Our target was a DUF2786 domain-containing protein from Treponema, or possibly one domain of it, with this sequence: MKDESATENLESVKRRVKKLLALSKSPCEAEAESAMRKANELMAAYKISQKEILDFISKSVKGTKRVSRWRTILANAVENVYATCHYRTPDGKVIFYGEELDVFMATEMYTYLCKTIDRMAKQNIRKNAKYKYRQSYRTGIADQLWRRMFHLGWNCSWRNPEELDAQKKAVQEFVNTMVKLETQPMKKKAENSTAYNRGRIDADGVSLARQMTGSGTRRIGDW

The site was a mostly helical surface, with aromatic side chains bordered by charged and polar ones. Against it we had a 63-residue minibinder, starting from this sequence: SLLDKVADVTFEYQMNGGAKGSTPEQKASFIKKARKVLKEARKKGEKEAYDYVLRLLKKLLEN

Predicted complex (target, then binder):
Amino acid sequence: MKDESATENLESVKRRVKKLLALSKSPCEAEAESAMRKANELMAAYKISQKEILDFISKSVKGTKRVSRWRTILANAVENVYATCHYRTPDGKVIFYGEELDVFMATEMYTYLCKTIDRMAKQNIRKNAKYKYRQSYRTGIADQLWRRMFHLGWNCSWRNPEELDAQKKAVQEFVNTMVKLETQPMKKKAENSTAYNRGRIDADGVSLARQMTGSGTRRIGDW
Amino acid sequence: SLLDKVADVTFEYQMNGGAKGSTPEQKASFIKKARKVLKEARKKGEKEAYDYVLRLLKKLLEN
Repeated sequence: MKDESATENLESVKRRVKKLLALSKSPCEAEAESAMRKANELMAAYKISQKEILDFISKSVKGTKRVSRWRTILANAVENVYATCHYRTPDGKVIFYGEELDVFMATEMYTYLCKTIDRMAKQNIRKNAKYKYRQSYRTGIADQLWRRMFHLGWNCSWRNPEELDAQKKAVQEFVNTMVKLETQPMKKKAENSTAYNRGRIDADGVSLARQMTGSGTRRIGDW
Repeated sequence: SLLDKVADVTFEYQMNGGAKGSTPEQKASFIKKARKVLKEARKKGEKEAYDYVLRLLKKLLEN
């Protein structure tokens, strides 16, 4: 409304926008959509860019000393939906960078998906299956989850793909000023095609939305 | 589908390590596939997909 901008200082409005953007990550889809609309209205009304309200943090997730292809795929998969970047430390931790809520959500999803893949492998593979079979199964799951999350990020009602890409670019630029990163290419390994294809099929049964909302009402409906 | 093809080139870009991690052979392969996706997106009038893949291609070529 007209006079709220005239009587409120810019920093107060920025704090309100930050709260609304945090609420836009709510599991309740109606609440999240309403919060995003209001945040966008305020940013337009006060000519606030997203760069002016970004607070970038980091959060670490315990990993393994050996970098596995399927874990790398999952770290990239969560970045299809959340505007985060990740890197690995020499001691095996995975570090996510981004806005506080994005980092929280990305680390929770990454952890959930890692645990889910481990559980599926225990349930769906014989204990004496060869290593190549076991890893190909996990890679198949990860590949399919990456693709499902890419589609979610592309069609997300609360964040479009252009906005997501721009926010990830901003995070990456920030990280590049703070940390020296080296690219380490993943070694390409031959897959067991049967295991890989089974993993892709089984991945379609993984709940992305239910896990984000727990056992209650679906809150983030685009995923 | 077109979005599946966009996903495929995005995945390839990421798994190669982006522009910094891509070998000359990987860059050539990506460029070939990305150009096919750009052509299809233009033919179908899919501006968002076209712009997205074009940004990936530009990122690859800047490095």

All the structures here were computed, and every verdict on binding was a prediction from a modelled interface, not a measurement.

Let's get our bearings. The binder's first helix laid Leu3, Val6, Ala7, Thr10 and Phe11 along the target's aromatic strip of Trp146, Phe150 and Trp154, while its Asp4 and Asp8 engaged target Arg147. From the third helix, Arg55 and Lys59 formed salt bridges to target Asp165. A script chose the swaps, building each variant on the running best.

## Variant 1

What Leu3Trp/Phe11Tyr/Met15Trp did to predicted binding, relative to the starting design, was reduce it. In the first helix, Leu3 had rested against target Phe150, His151 and Trp154, Phe11 against Ile73 and Trp146, and Met15 against Met186. The variant could not be placed reliably, so we had no new contacts to inspect. Perhaps the tryptophans were too bulky, but no single swap could be blamed.

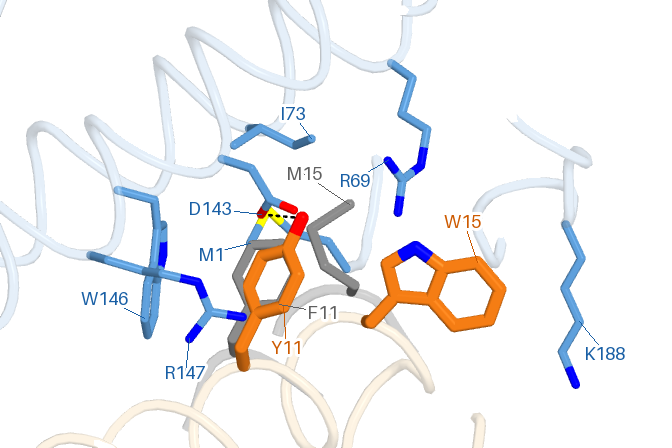
Met15Trp and Phe11Tyr near target Ile73, Asp143, Trp146 and Lys188, with old side chains gray, new ones orange and target residues blue. Dashes in these pictures mark polar contacts in a single prediction; the text counts only contacts that most of the models share.

## Variant 2

Phe11Tyr/Lys20Arg/Ala49Lys likely made a tighter binder than the start, according to the model. Tyrosine kept an aromatic ring against target Trp146, left Ile73, and brought a hydroxyl that could hydrogen-bond to target Asp143, as it did here. In the third helix, Lys49 lay against target Trp154, which alanine had hardly reached, although binder Val6 lost that contact. Loop residue 20 still only grazed target Thr183. Either Tyr11 or Lys49 may have helped, and all three swaps went forward.

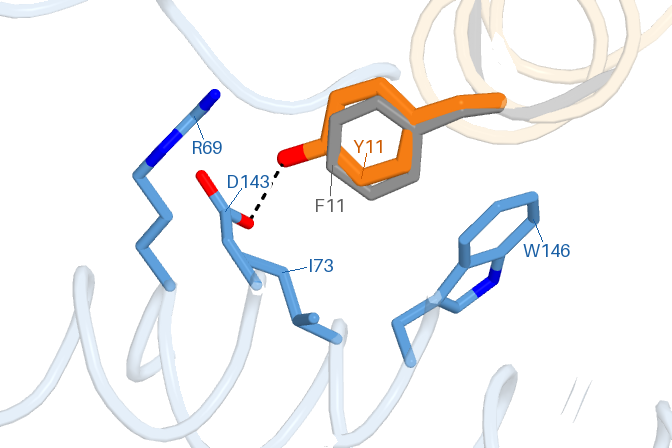
Phe11Tyr with target Arg69, Ile73, Asp143 and Trp146.

## Variant 3

Given Tyr11Gln/Glu46Lys/Lys49Gln, the model expected diminished binding. Notice that Gln11 still hydrogen-bonded to target Asp143 and touched Trp146, but no longer packed against the aspartate. Gln49 stayed on target Trp154, loop residue 46 remained out of contact, and Met15 even gained target Arg69 and Thr72. That suggested the ring at position 11 offered something a hydrogen bond alone could not replace.

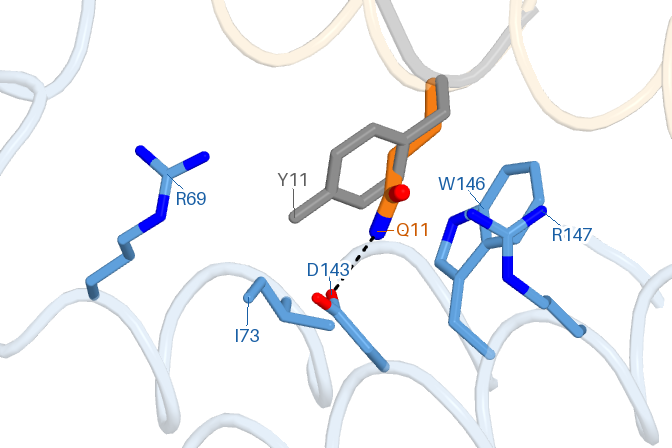
Tyr11Gln with target Ile73, Asp143, Trp146 and Arg147.

## Variant 4

Asn16Lys did essentially nothing to predicted binding, and it was not kept. At the end of the first helix, asparagine had brushed target Pro185, whereas lysine put a positive charge near target Lys188. Meanwhile, binder Gln14 traded packing on target Asn76 for a hydrogen bond to Asn80, and Met15 picked up Asn76. Any repulsion may have been mild, or offset by these rearrangements.

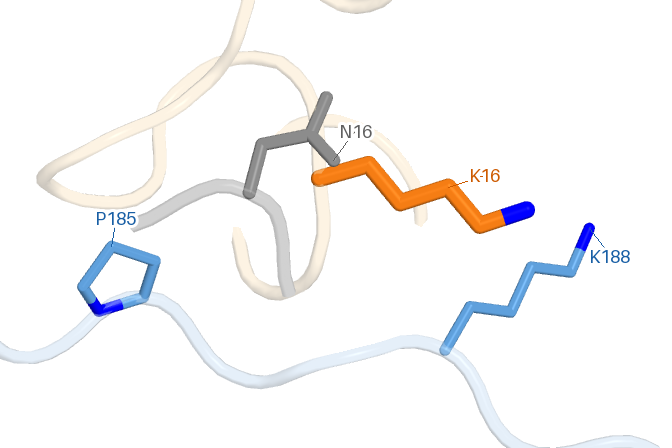
Asn16Lys with target Pro185 and Lys188.

## Variant 5

Thr10Met/Tyr11Ile/Arg20Ser was predicted to make a far looser binder than the running best. Thr10 had touched both Trp146 and Phe150 on the target, but methionine kept only Trp146. Ile11 lay against target Trp146 and Arg147, with no polar group to offer Asp143. Loop residue 20 stayed marginal. Although Met15 gained target Lys188, binder Asp4 lost its salt bridge and backbone hydrogen bond with Arg147, so the cost plausibly came from several places along the first helix.

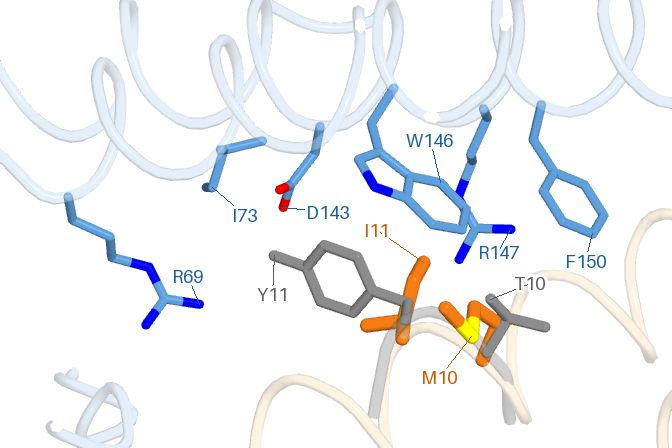
Tyr11Ile and Thr10Met with target Asp143, Trp146, Arg147 and Phe150.

## Variant 6

With Leu3Met/Thr10Glu/Tyr11Arg, the model expected greatly diminished binding. Met3 and Glu10 kept their predecessors' neighbours, though glutamate now put a charge against the aromatic strip. Arg11 made a salt bridge to target Asp143 but also approached the positive Arg147. Binder Asp4 lost its polar links to that arginine, and Gln14 its hydrogen bond to target Trp146. Poorly placed charges may have outweighed the new bridge.

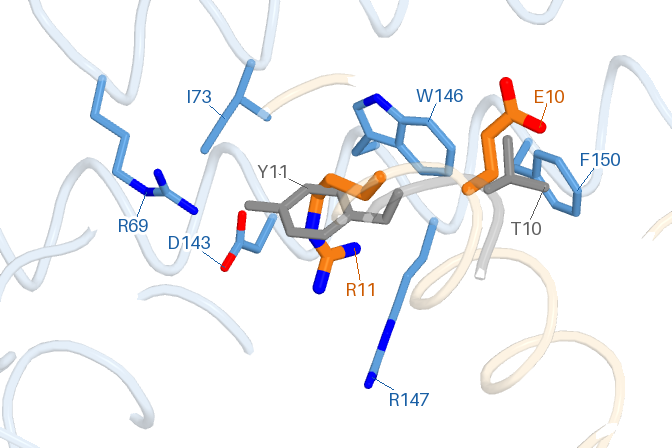
Tyr11Arg and Thr10Glu with target Asp143, Trp146, Arg147 and Phe150.

## Variant 7

What Ser22Ala did to predicted binding was improve it, giving us a new running best. Neither serine nor alanine at this loop position made lasting contact with the target. Elsewhere, however, binder Tyr11 gained packing against target Ile73, and Gln14 a hydrogen bond to target Asn80. The loop may have influenced how the first helix settled, an indirect effect at most.

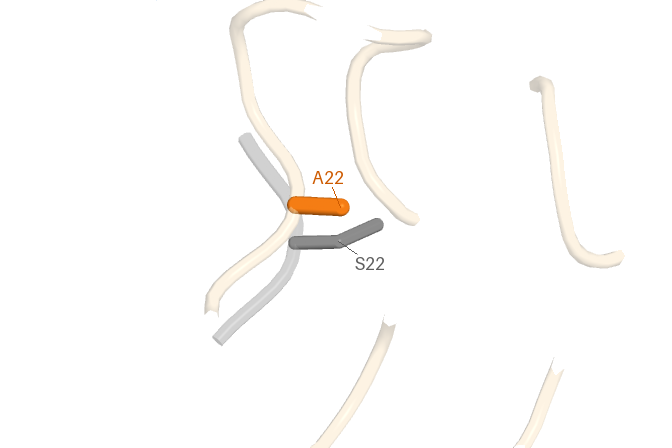
Ser22Ala, with no target residue near enough to draw.

## Variant 8

Tyr11His/Gln14Glu/Lys36Ala likely made a looser binder, by the model's estimate. His11 kept the hydrogen bond to target Asp143 and the contacts with Ile73 and Trp146, but its smaller ring stopped packing against the aspartate. Glu14 held its hydrogen bond to target Trp146 and lost the one to Asn80, perhaps because glutamate lacks glutamine's amide donor. Position 36, in the second helix, stayed off the interface, while binder Lys59 lost its bridge to target Asp165. Any of these losses could have contributed.

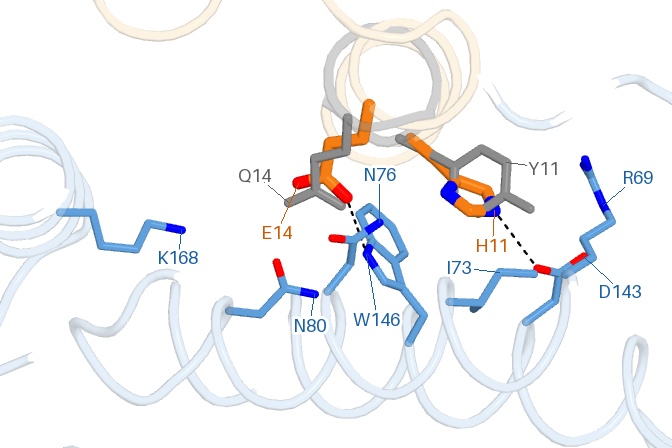
Tyr11His and Gln14Glu with target Ile73, Asn76, Asn80, Asp143 and Trp146.

## Variant 9

Given Lys39Ala, the model expected essentially unaltered binding. This second-helix position had no stable target partner before or after, so removing its charge apparently mattered little. The running best kept its lysine.

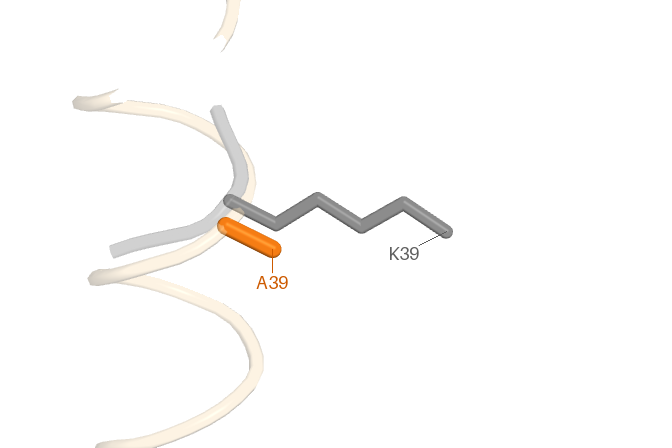
Lys39Ala, with no target residue within drawing range.

## Variant 10

Leu3Ala/Ala7Leu/Glu48Lys reduced predicted binding sharply. Trimming Leu3 removed its contacts with target Phe150, His151 and Trp154. Next door, binder Asp4 lost its hydrogen bonds to target Arg147 and His151, and Val6 came away from Phe150. Leu7 still met target Trp146 and Phe150, and Lys48, in the third helix, made fuller contact with Trp154 than glutamate had. Lost hydrophobic cover was a reasonable suspect, though extra bulk at position 7 might also have wedged the helix outward.

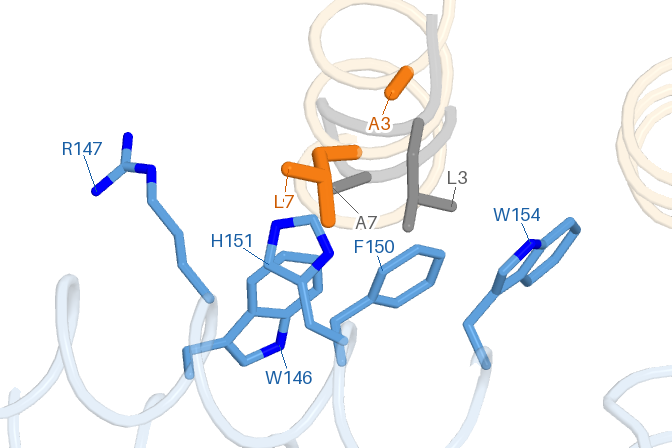
Ala7Leu and Leu3Ala with target Trp146, Arg147, Phe150, His151 and Trp154.

## Variant 11

Tyr11Gln/Glu48Gln/Lys49His was modelled as a looser binder than the running best. Glutamine again preserved position 11's hydrogen bond to target Asp143 and its contact with Trp146, while giving up packing against Ile73 and Asp143. In the third helix, Gln48 settled against target Trp154 and Pro161, and His49 stayed on Trp154. The contacts thus pointed toward the missing tyrosine ring, without isolating it.

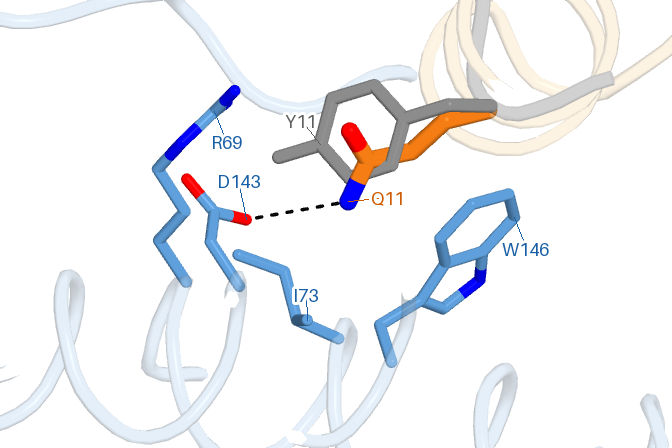
Tyr11Gln with target Arg69, Ile73, Asp143 and Trp146.

## Variant 12

For Asp8Ala, the model expected greatly diminished binding. Here we could assign the effect to one swap. Alanine erased the first helix's salt bridge from position 8 to target Arg147 and found no replacement partner. The whole binder shifted: Asp4 lost its backbone hydrogen bond with Arg147, Ala7 left target Trp146, and Tyr11 left target Ile73. The bridge seemed to hold the helix in register.

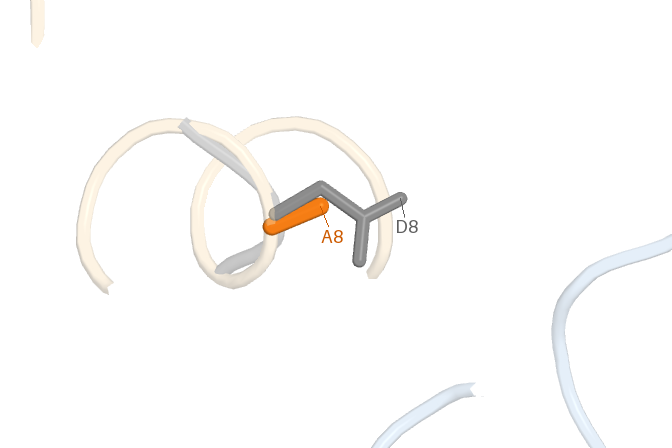
Asp8Ala, with the old binder overlaid on the new pose and no target residue close enough to show.

## Variant 13

What Leu3Tyr/Val6Phe/Arg55Lys did to predicted binding was reduce it severely. Leu3 and Val6 had both fitted against target Phe150 and Trp154, while Arg55 had touched target Glu162 and bridged to Asp165. No dependable arrangement emerged for the variant, so its contacts could not explain the result. Crowding by the larger rings was one possibility, and lysine's shorter reach another.

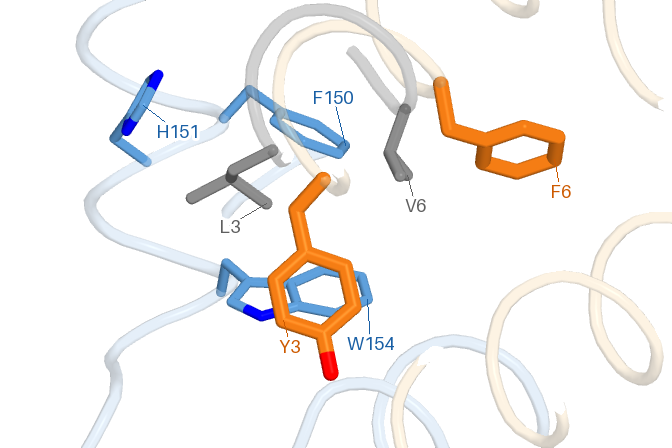
Leu3Tyr and Val6Phe, overlaid on the earlier design's pose, with target Phe150, His151 and Trp154.

## Variant 14

Ala28Lys/Leu54Met/Lys59Arg was predicted to make a far tighter binder, and it became the running best. In the third helix, Arg59 kept the salt bridge to target Asp165 and added packing against Lys169. Arginine's broad, flat guanidinium group pairs well with a carboxylate, which might have helped here. Position 28 in the second helix and position 54 in the third remained without a steady target partner, but could have affected the binder's fold, so the credit belonged to the set.

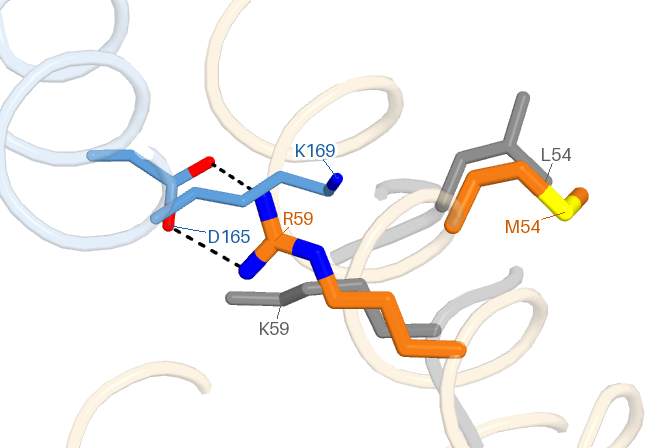
Lys59Arg and Leu54Met with target Asp165 and Lys169.

## Variant 15

Given Glu48Val, the model expected much weaker binding. By now Glu48 lay against target Trp154 and Pro161, and the short, branched valine held neither. Binder Met15 also lost target Arg69 and Thr72. Reach probably mattered, and valine is also less comfortable in a helix. Yet contact alone had guaranteed nothing: lysine and glutamine had both reached Trp154 in combinations that fared worse.

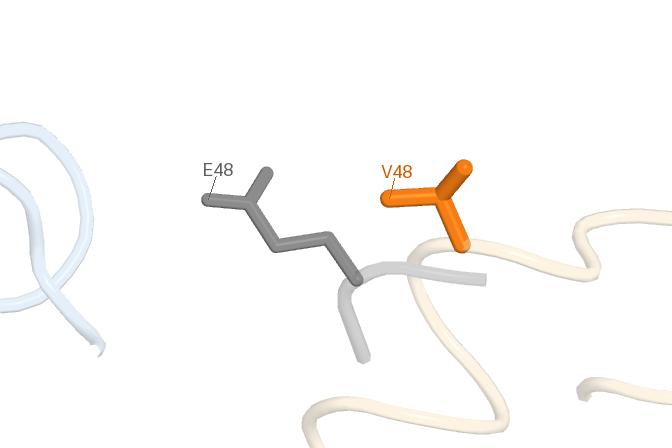
Glu48Val, with the old binder superimposed on the new pose and no target residue near enough to draw.

## Variant 16

Tyr11Arg, this time alone, made a far looser binder in the prediction. Arginine turned the hydrogen bond with target Asp143 into a salt bridge and stayed on Trp146, but lost Ile73 and again sat near the like-charged Arg147. Binder Tyr52 gained target Phe150, while Val6, Gln14 and Glu48 lost their respective links to target Trp154, Asn80 and Pro161. With both an acid and a base nearby, this spot apparently suited neutral tyrosine better.

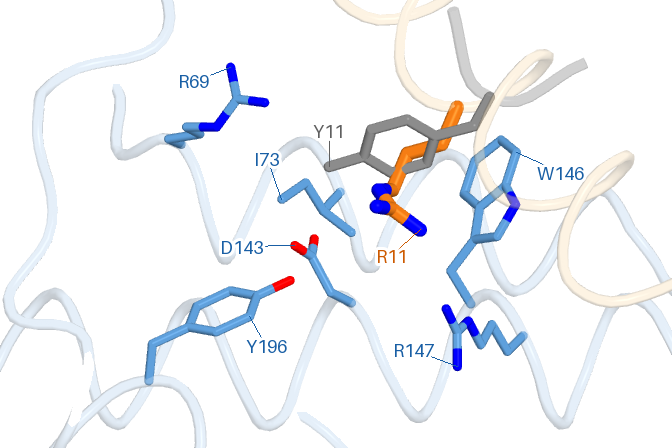
Tyr11Arg with target Ile73, Asp143, Trp146 and Arg147.

## Variant 17

Asn16His/Glu48Ser/Lys49Pro reduced predicted binding by a wide margin. Asn16 had only skimmed target Thr183 and Pro185, but Glu48 and Lys49 had both leaned on target Trp154. The model found no trustworthy placement, leaving us to infer the cause. Serine may have been too short, and proline, which lacks a backbone amide hydrogen, may have disturbed the third helix.

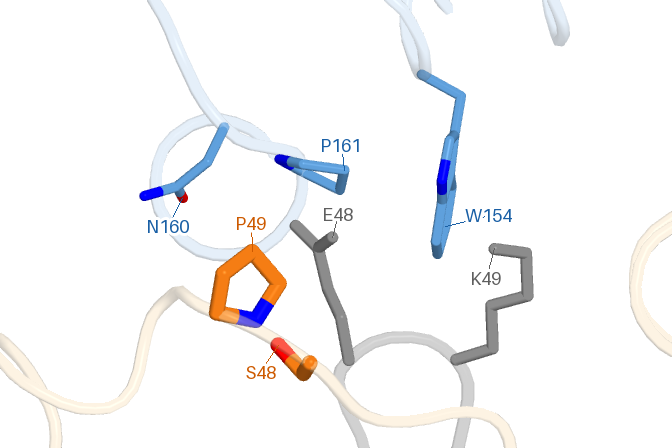
Glu48Ser and Lys49Pro, overlaid on the earlier design's pose, with target Trp154, Asn160 and Pro161.

## What the predictions favored

The best design overall was variant 14, predicted to bind far better than the start, with a confidently modelled interface. It carried Phe11Tyr/Lys20Arg/Ser22Ala/Ala28Lys/Ala49Lys/Leu54Met/Lys59Arg, giving this sequence: SLLDKVADVTYEYQMNGGARGATPEQKKSFIKKARKVLKEARKKGEKEKYDYVMRLLKRLLEN

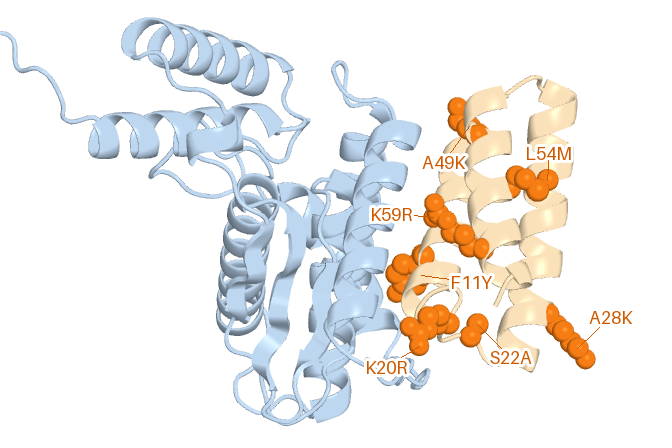
The final complex, with the target pale blue, the binder pale orange and side chains that differ from the start as orange spheres.

So what did this target want? Along the binder's first helix, the predictions favored a close, largely hydrophobic fit to the aromatic strip, supplied by Leu3, Val6, Ala7 and Thr10. They favored acids facing target Arg147, with the clearest evidence for Asp8. At position 11 they preferred tyrosine, which combined ring packing with a hydrogen bond to target Asp143. Further along, Gln14's amide linked target Asn80 and Trp146, and Met15 covered the patch around target Ile73 and Met186.

In the third helix, they favored long side chains at 48 and 49, which joined Tyr52 against target Trp154, and arginines at 55 and 59 facing target Asp165. They also preferred alanine to serine at loop position 22, away from the interface.

The clearest things to avoid, each tested alone, were removing the acid at 8, putting arginine at 11 beside target Arg147, and shortening 48 to valine. More tentatively, because the swaps came in combinations, the predictions disfavored large aromatics at 3, 6 and 15, alanine at 3, extra bulk at 7, methionine or glutamate at 10, and proline at 49.